# Side-chain replacements in a minibinder against an Actinomycetes secreted protein

The starting design is an 84-residue minibinder modelled against a helix of a secreted protein from Actinomycetes; the target sequence may be one domain of that protein. Nothing here has been assayed, and all structures and effects on binding are computed.

Target sequence: MRLPIGTYAVDTRSGRVGRVMGHEGPYVQLRPYGGGREWDCAPEALRTATSAERLRAATAYANARSRGEVP

Starting design: MDIDDLTFDEEPIPFTDAELDRYIRESGDPDTRSLLEQIRANAREARRAGAAEYLARVLDTEEGRFLPFLLELDGDRIGLRVPL

Co-folded model of the target and the binder:
């Protein structure tokens, strides 16, 4: 079963949270909070992010943004 | 670019007041805990004002800029929308 586009998922290989943007070939494309470069995730490594995981990622993005490390 | 030019993620992060308190208590990272506490303070202020949507201003302490989040409030529920 594929996660719908727009769903927030965890790449369990890296612990990164991203929004599902597409499904190309054998891979799912994820976008980080704040935008930026998408990365490929194997379907078997992908799972739906919990609210806690999404909040952790959003606050990490906010902290990085406040330090000028991302746009 | 101003807050007027910002867009927010269409899918809010849903949690309750109780869950937010738990996340704050369990956070080991001081920077994360500080941001969560500011979100809680903004949610409390929004509720005092009777607002169903509230632009939460999380202060960027180093540069003095606000990093805005949009809060959607419904009873004890919060939907947090992250700027894009």
């Amino acid at each position: 079963m594929r996660l719908p586009i727009g769903t927030y998922a965890v790449d369990t290989r890296s612990g990164r949270v991203g929004r599902v943007m597409g499904h190309e070939g054998p891979y799912v494309q994820l976008r980080p909070y704040g935008g930026g470069r998408e990365w490929d995730c194997a379907p078997e490594a992908l799972r739906t992010a919990t609210s806690a995981e999404r909040l952790r990622a959003a606050t990490a993005y906010a902290n990085a943004r406040s330090r000028g490390e991302v746009p | 670019m101003d807050i007027d030019d910002l867009t927010f993620d269409e899918e809010p992060i849903p949690f309750t007041d109780a869950e937010l308190d738990r996340y704050i208590r369990e956070s080991g990272d001081p920077d994360t805990r500080s941001l969560l506490e500011q979100i809680r303070a903004n949610a409390r202020e929004a509720r005092r004002a009777g607002a169903a949507e509230y632009l939460a201003r999380v202060l960027d302490t180093e540069e003095g800029r606000f990093l805005p989040f949009l809060l959607e409030l419904d009873g004890d529920r919060i939907g947090l929308r992250v700027p894009l």

Binder Ile13, Phe15, Tyr23 and Leu36 gather around target Leu55. Farther along the helix, binder Leu35 lies against target Thr59 and Asn63, while binder Leu67 and Phe69 cover target Ala62. Polar contacts flank this largely nonpolar surface: binder Asp9 hydrogen-bonds to target Tyr8, binder Glu11 forms a salt bridge with target Arg54, and binder Pro14 makes a backbone hydrogen bond to target Ser51.

Each variant is built on, and compared with, the current lead, initially the starting design. All replacements are in the binder, as are residues not identified as the target's.

## I13Y, P14I, Y23L and D31F

If I13Y, P14I, Y23L and D31F were made, binding would probably be severely compromised. Ile13 and Tyr23 both border target Leu55, and Pro14 restrains the backbone beside target Ser51. Reshaping this cluster may spoil its fit, but the variant cannot be placed reliably, so its contacts are unknown.

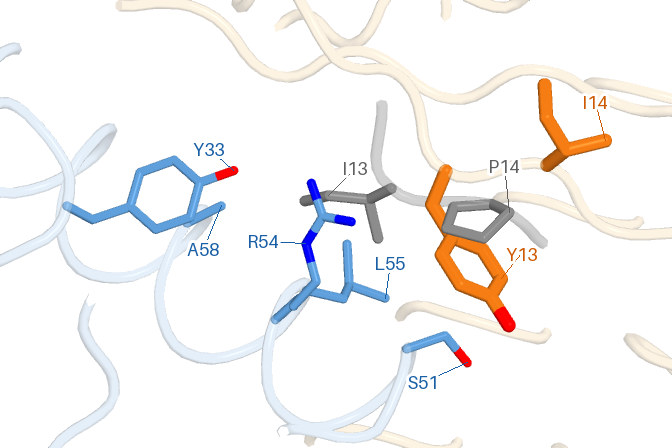
I13Y and P14I near target Ser51, Arg54 and Leu55, with old side chains gray, new ones orange and target residues blue. These views use one predicted model apiece and draw its polar contacts as dashes; some don't hold up in repeat predictions, and the text doesn't count them.

## D9T and T32V

Modelling D9T with T32V suggests far poorer binding. Threonine may fail to reproduce the hydrogen bond from Asp9 to target Tyr8, whereas Thr32 only grazes target Thr59 and Asn63. No dependable arrangement emerges to test this reading.

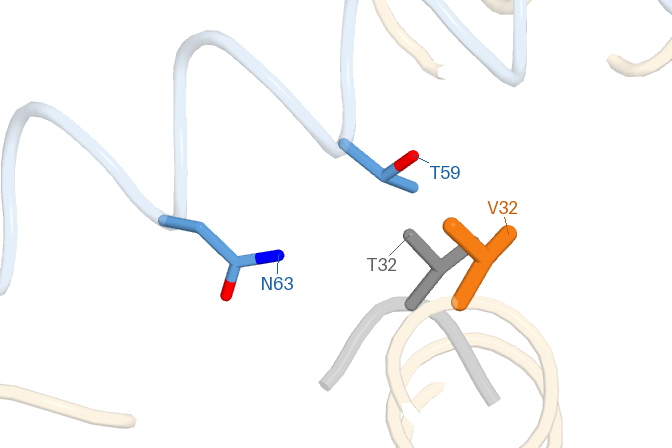
T32V, overlaid on the earlier pose, beside target Thr59 and Asn63.

## E11N and F15Y

The predicted grip of the E11N and F15Y variant loosens greatly. Neutral asparagine cannot keep the salt bridge to target Arg54, and tyrosine adds a hydroxyl to the ring lying against target Leu55. Either could explain why the binder's position becomes uncertain.

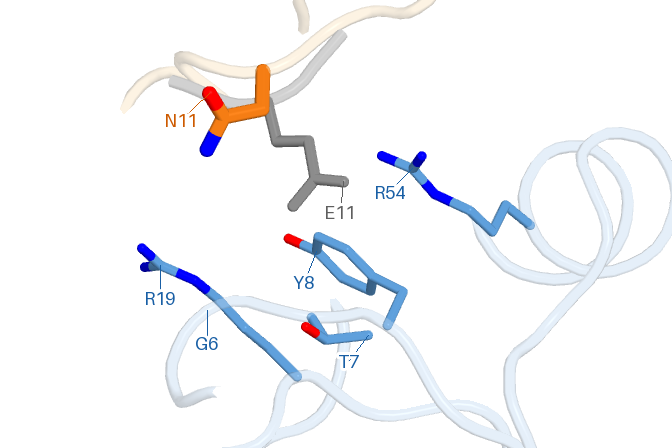
E11N, overlaid on the earlier pose, near target Tyr8, Arg19 and Arg54.

## F15W and T32H

Swapping in F15W and T32H is expected to leave a much weaker binder. Both add bulk, at target Leu55 and near target Thr59 respectively. Crowding is plausible, although no trustworthy complex is available to show it.

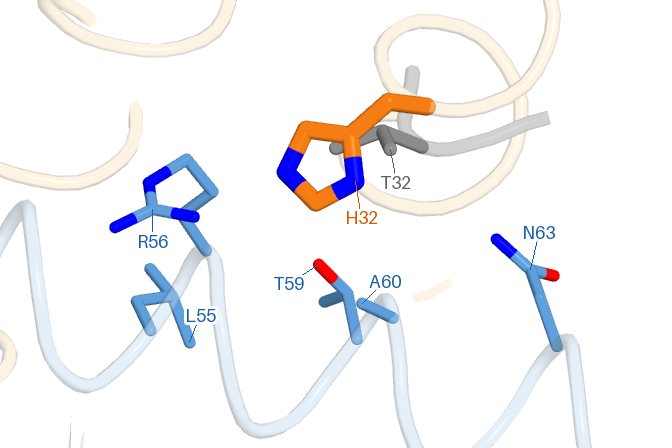
T32H, overlaid on the earlier pose, near target Leu55, Arg56, Thr59 and Asn63.

## D29E and D31P

With D29E and D31P, binding would probably be badly compromised. Both aspartates merely brush target Asn63, so their contacts explain little, and the variant finds no clear placement. Proline, lacking a backbone amide hydrogen, may disturb the binder's second helix.

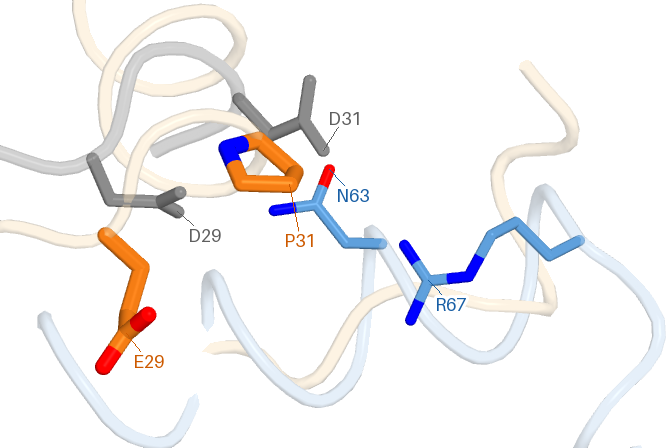
D31P and D29E, overlaid on the earlier pose, near target Asn63 and Arg67.

## Y23F and L36I

Modelling Y23F with L36I suggests poorer binding. Both original residues touch target Leu55. Losing a hydroxyl and moving a branch point are conservative changes, yet the docking becomes uncertain, perhaps because this patch is sensitive to fine detail.

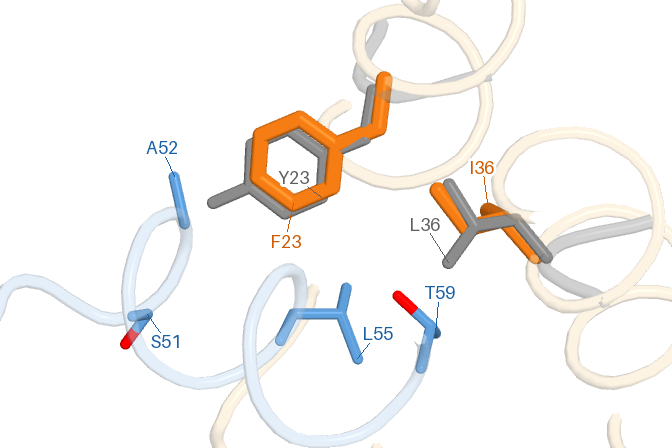
Y23F and L36I, overlaid on the earlier pose, near target Ala52 and Leu55.

## E11D, D31Y, L36T and E45R

The computed grip of the variant carrying E11D, D31Y, L36T and E45R tightens, and it becomes the current lead. The binder shifts on the target. Where Glu11 paired with target Arg54, the shorter Asp11 pairs with target Arg19 and hydrogen-bonds to target Tyr8, which Asp9 releases. Tyr31 lies against target Arg56, and the unchanged Asp29 gains a salt bridge to it. An aromatic ring and a carboxylate suit arginine's flat, charged head.

Thr36 retains only a glancing contact with target Leu55, Tyr23 leaves that leucine and gains target Thr50, and Arg45 makes no lasting contact. The new arginine pairings may underlie the gain, but no single replacement can be credited.

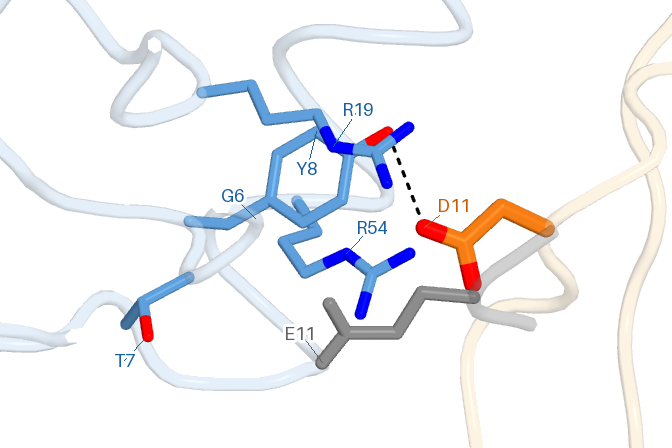
E11D with target Tyr8, Arg19 and Arg54.

## Q38N, N42G, D60N and E63G

Introducing Q38N, N42G, D60N and E63G is predicted to leave a far weaker binder. Asn60 keeps the hydrogen bond that Asp60 now makes to target Asn63, but Gly63 gives up a salt bridge to target Arg67. Positions 38 and 42 make no steady contact, though glycine at 42 could destabilize its helix.

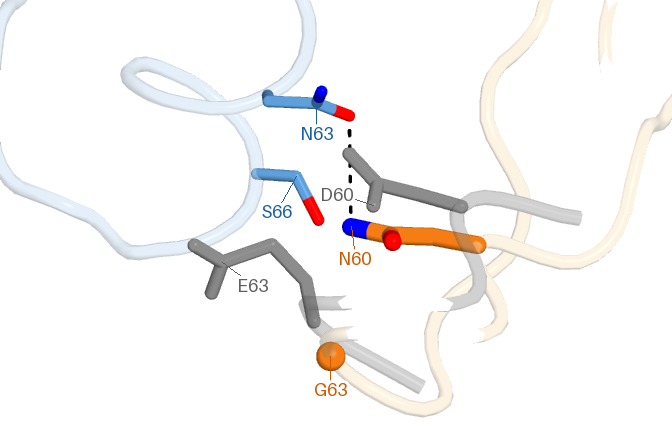
D60N and E63G near target Asn63 and Ser66, with the old binder overlaid on the new pose.

## D9T and D60S

If D9T and D60S were made, binding would probably suffer greatly. Thr9 loses faint contacts with target Tyr8 and Tyr33, while Ser60 preserves the hydrogen bond to target Asn63. Tyr23 parts from target Thr50 and Leu67 from target Asn63, but Glu62 gains a salt bridge to target Arg67. These mixed changes do not explain so large a decline.

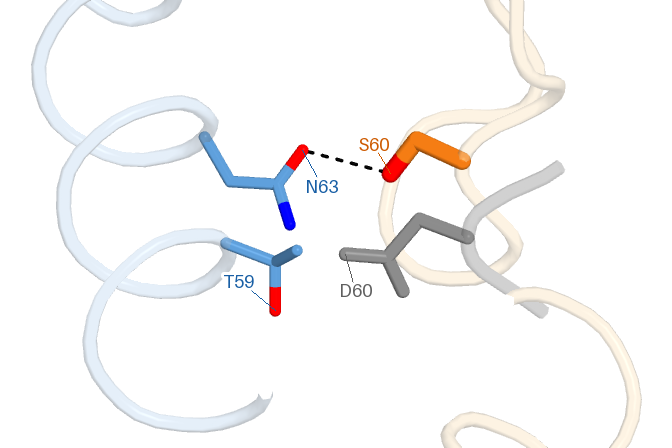
D60S beside target Thr59 and Asn63.

## T32V and E53R

Modelling T32V with E53R suggests essentially unchanged binding, and the current lead stays. Valine exchanges threonine's hydrogen bond to target Arg56 for nonpolar contact with the same residue, possibly an even trade. Position 53 does not engage the target in either form.

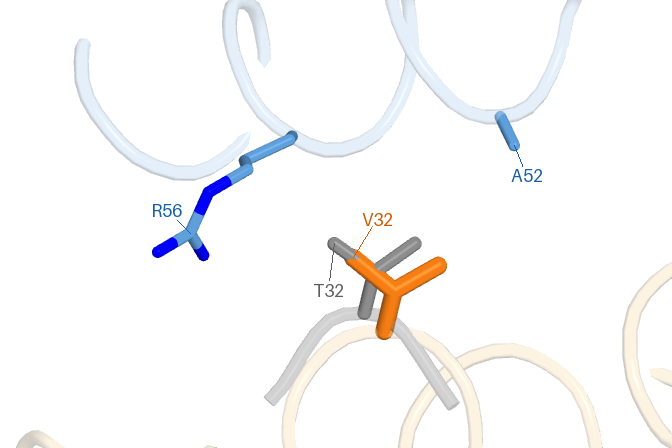
T32V beside target Ala52 and Arg56.

## F15V, Y31E, L67P and L80V

The modelled grip loosens with F15V, Y31E, L67P and L80V. The small Val15 scarcely reaches target Ser51 and Leu55. Glu31 hydrogen-bonds to target Asn63 instead of covering target Arg56, which also loses its salt bridge with Asp29. Pro67 keeps target Ala62 but not target Asn63, and position 80 stays marginal. Thinner coverage of the target helix is a likely cause.

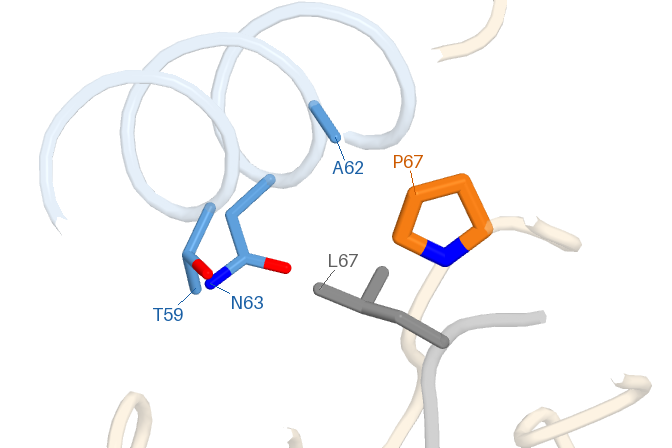
L67P near target Thr59, Ala62 and Asn63.

## Y23T, T32E, L35H and L67T

Swapping in Y23T, T32E, L35H and L67T is expected to weaken binding greatly. Polar groups replace the leucines covering target Leu55, Thr59 and Ala62, the ring against target Ala52 disappears, and a hydrogen-bond partner of target Arg56 changes. Lost hydrophobic surface may be why no reliable complex emerges.

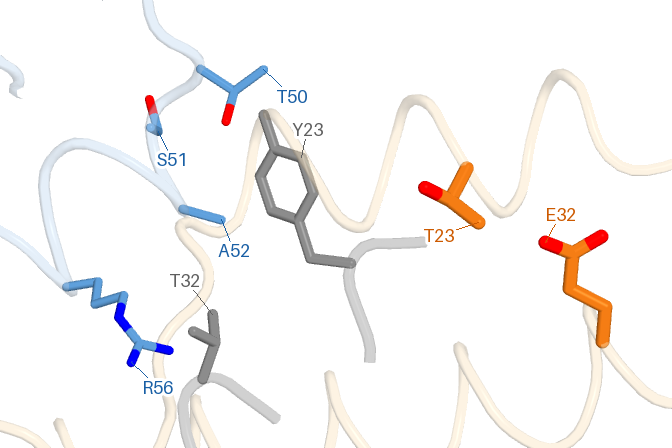
Y23T and T32E, overlaid on the earlier pose, near target Thr50, Ser51, Ala52 and Arg56.

## D17P, Y23H, T32V and P83V

With D17P, Y23H, T32V and P83V, binding would probably be severely compromised. In the current lead, Tyr23 rests on target Thr50 through Ala52, and Pro83 on target Ala62; the variant's placement is unresolved. Since T32V is tolerated alongside E53R, suspicion falls on the more polar ring at 23, the loss of Pro83 or the new proline in the binder's first helix.

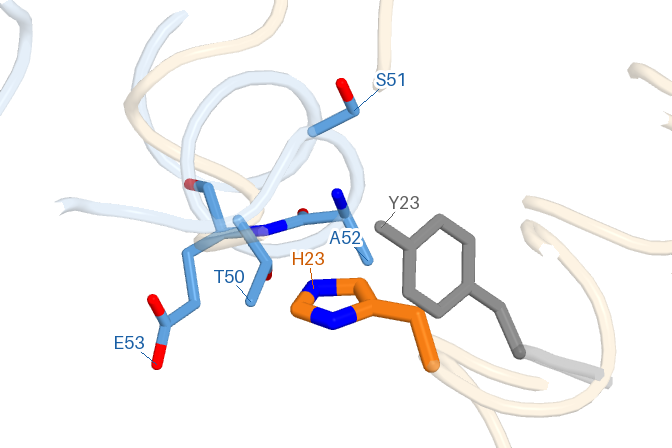
Y23H, overlaid on the earlier pose, near target Thr50, Ser51 and Ala52.

## Y23I and D60F

Modelling Y23I with D60F suggests poorer binding. Ile23 only skims target Ala52, where tyrosine spans several residues. Phe60 lies against target Ala62 and Asn63 but forfeits the hydrogen bond, and Asp11 loses its own to target Tyr8. The added nonpolar contact apparently fails to compensate.

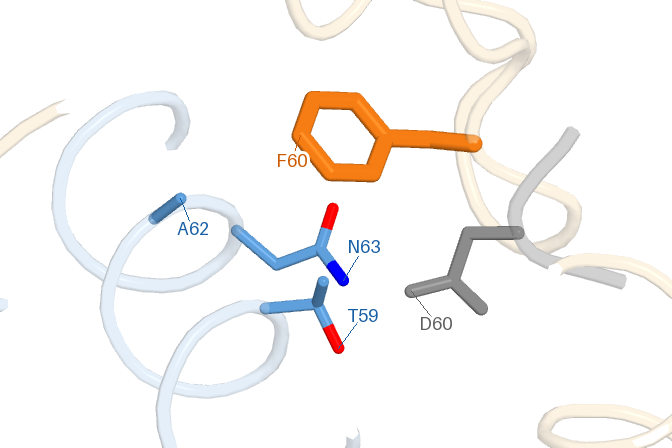
D60F near target Thr59, Ala62 and Asn63.

## D9T and T32V, repeated

The predicted grip of the D9T and T32V variant tightens, making it the current lead. Val32 rests against target Arg56 in place of a hydrogen bond, and Thr9 makes no persistent contact.

The same pair is strongly unfavorable in the starting design. Plausibly, Asp9 is dispensable once Asp11 holds target Tyr8, and the shifted binder offers valine the aliphatic stem of an arginine. This accounts better for tolerance than for the gain itself.

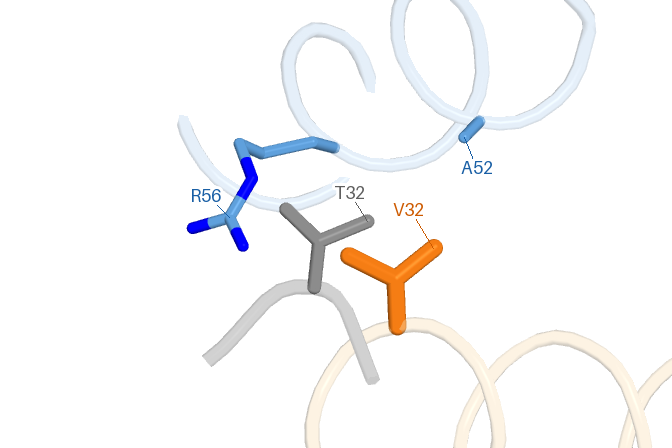
T32V with target Ala52 and Arg56.

## E53R and D60S

Introducing E53R and D60S is expected to give a stronger binder, and both are carried forward. Ser60 keeps the hydrogen bond to target Asn63 and adds a backbone one. Tyr31 leaves target Arg56 to hydrogen-bond to the same asparagine, and Thr61 settles against it, while Glu63 loses its salt bridge to target Arg67. Arg53 remains out of contact.

An asparagine amide both donates and accepts hydrogen bonds, so this network may explain the gain. Context evidently matters, since neither replacement improves on the previous lead in its earlier pairing.

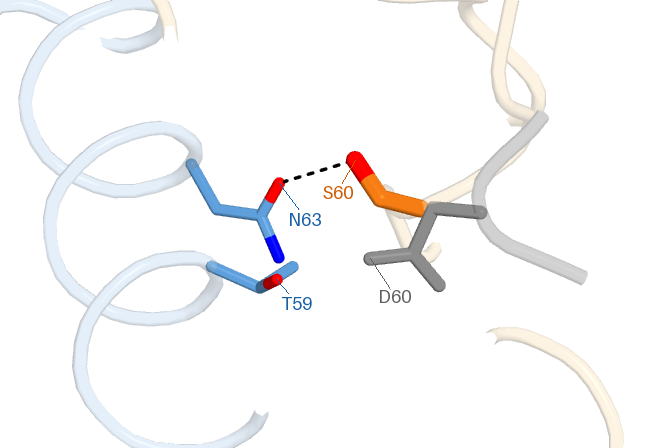
D60S with target Thr59 and Asn63.

## V82I and L84M

If V82I and L84M were made, binding would probably be about the same, so neither is kept. Ile82 covers target Ala58 and Ala62 as valine does. Met84 loses the backbone hydrogen bond to target Arg65, and Phe69 leaves target Thr59, without evident net cost.

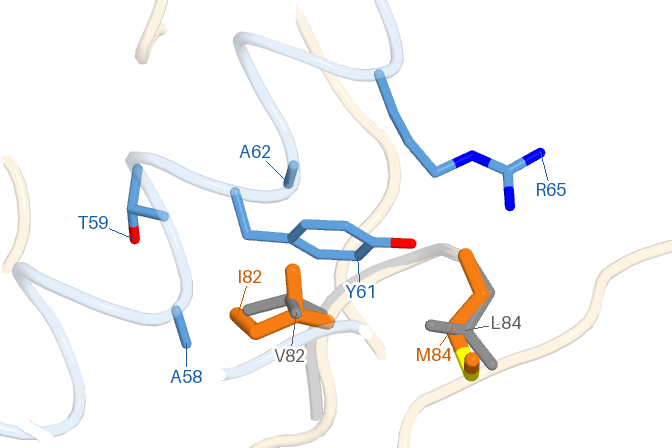
V82I and L84M near target Ala58, Tyr61, Ala62 and Arg65.

## P14N and L84F

Modelling P14N with L84F suggests far poorer binding. Asn14 retains the backbone hydrogen bond to target Ser51, while Phe84 trades the one to target Arg65 for contact with target Tyr61. The Met84 variant loses that bond harmlessly, so the contacts leave the decline unexplained; loss of proline's rigidity is one possibility.

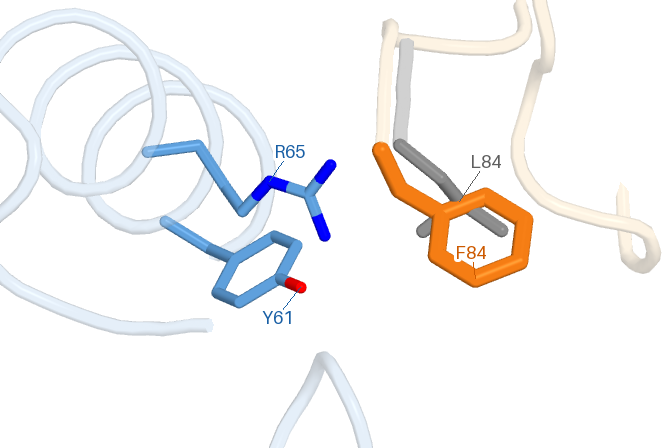
L84F beside target Tyr61 and Arg65.

## The resulting design and the target's preferences

The best design carries D9T, E11D, D31Y, T32V, L36T, E45R, E53R and D60S. It is predicted to bind far better than the starting design, with a confidently modelled interface.

Final design: MDIDDLTFTEDPIPFTDAELDRYIRESGDPYVRSLTEQIRANARRARRAGAARYLARVLSTEEGRFLPFLLELDGDRIGLRVPL

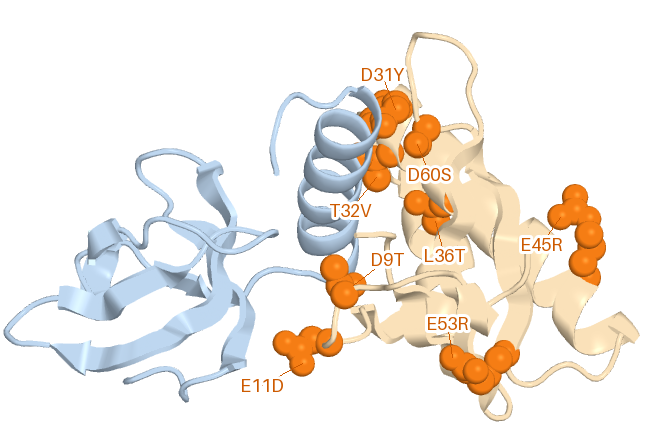
The final complex, with the target pale blue, the binder pale orange and side chains that differ from the start as orange spheres.

The predictions favor hydrophobic coverage of the target helix: Phe15, Leu35 and Ile39 around target Leu55, Phe69 on target Thr59, and Leu67, Pro83 and valine or isoleucine at 82 over target Ala62. Ile13, Pro14 and Tyr23 hold the helix's beginning, at target Ser51 and Ala52.

Around this core, they favor a short acid at 11 for target Tyr8 and Arg19, an acid at 29 and valine at 32 for target Arg56, and hydrogen-bonding side chains at 31 and 60 for target Asn63.

They disfavor variants that replace Pro14, Phe15 or Tyr23, make Leu35 and Leu67 polar, or put proline or glycine into helices and strands, although each of these changes is tested only alongside others. The preferences also depend on the rest of the binder, since the same replacements can lower predicted binding in one design and raise it in another.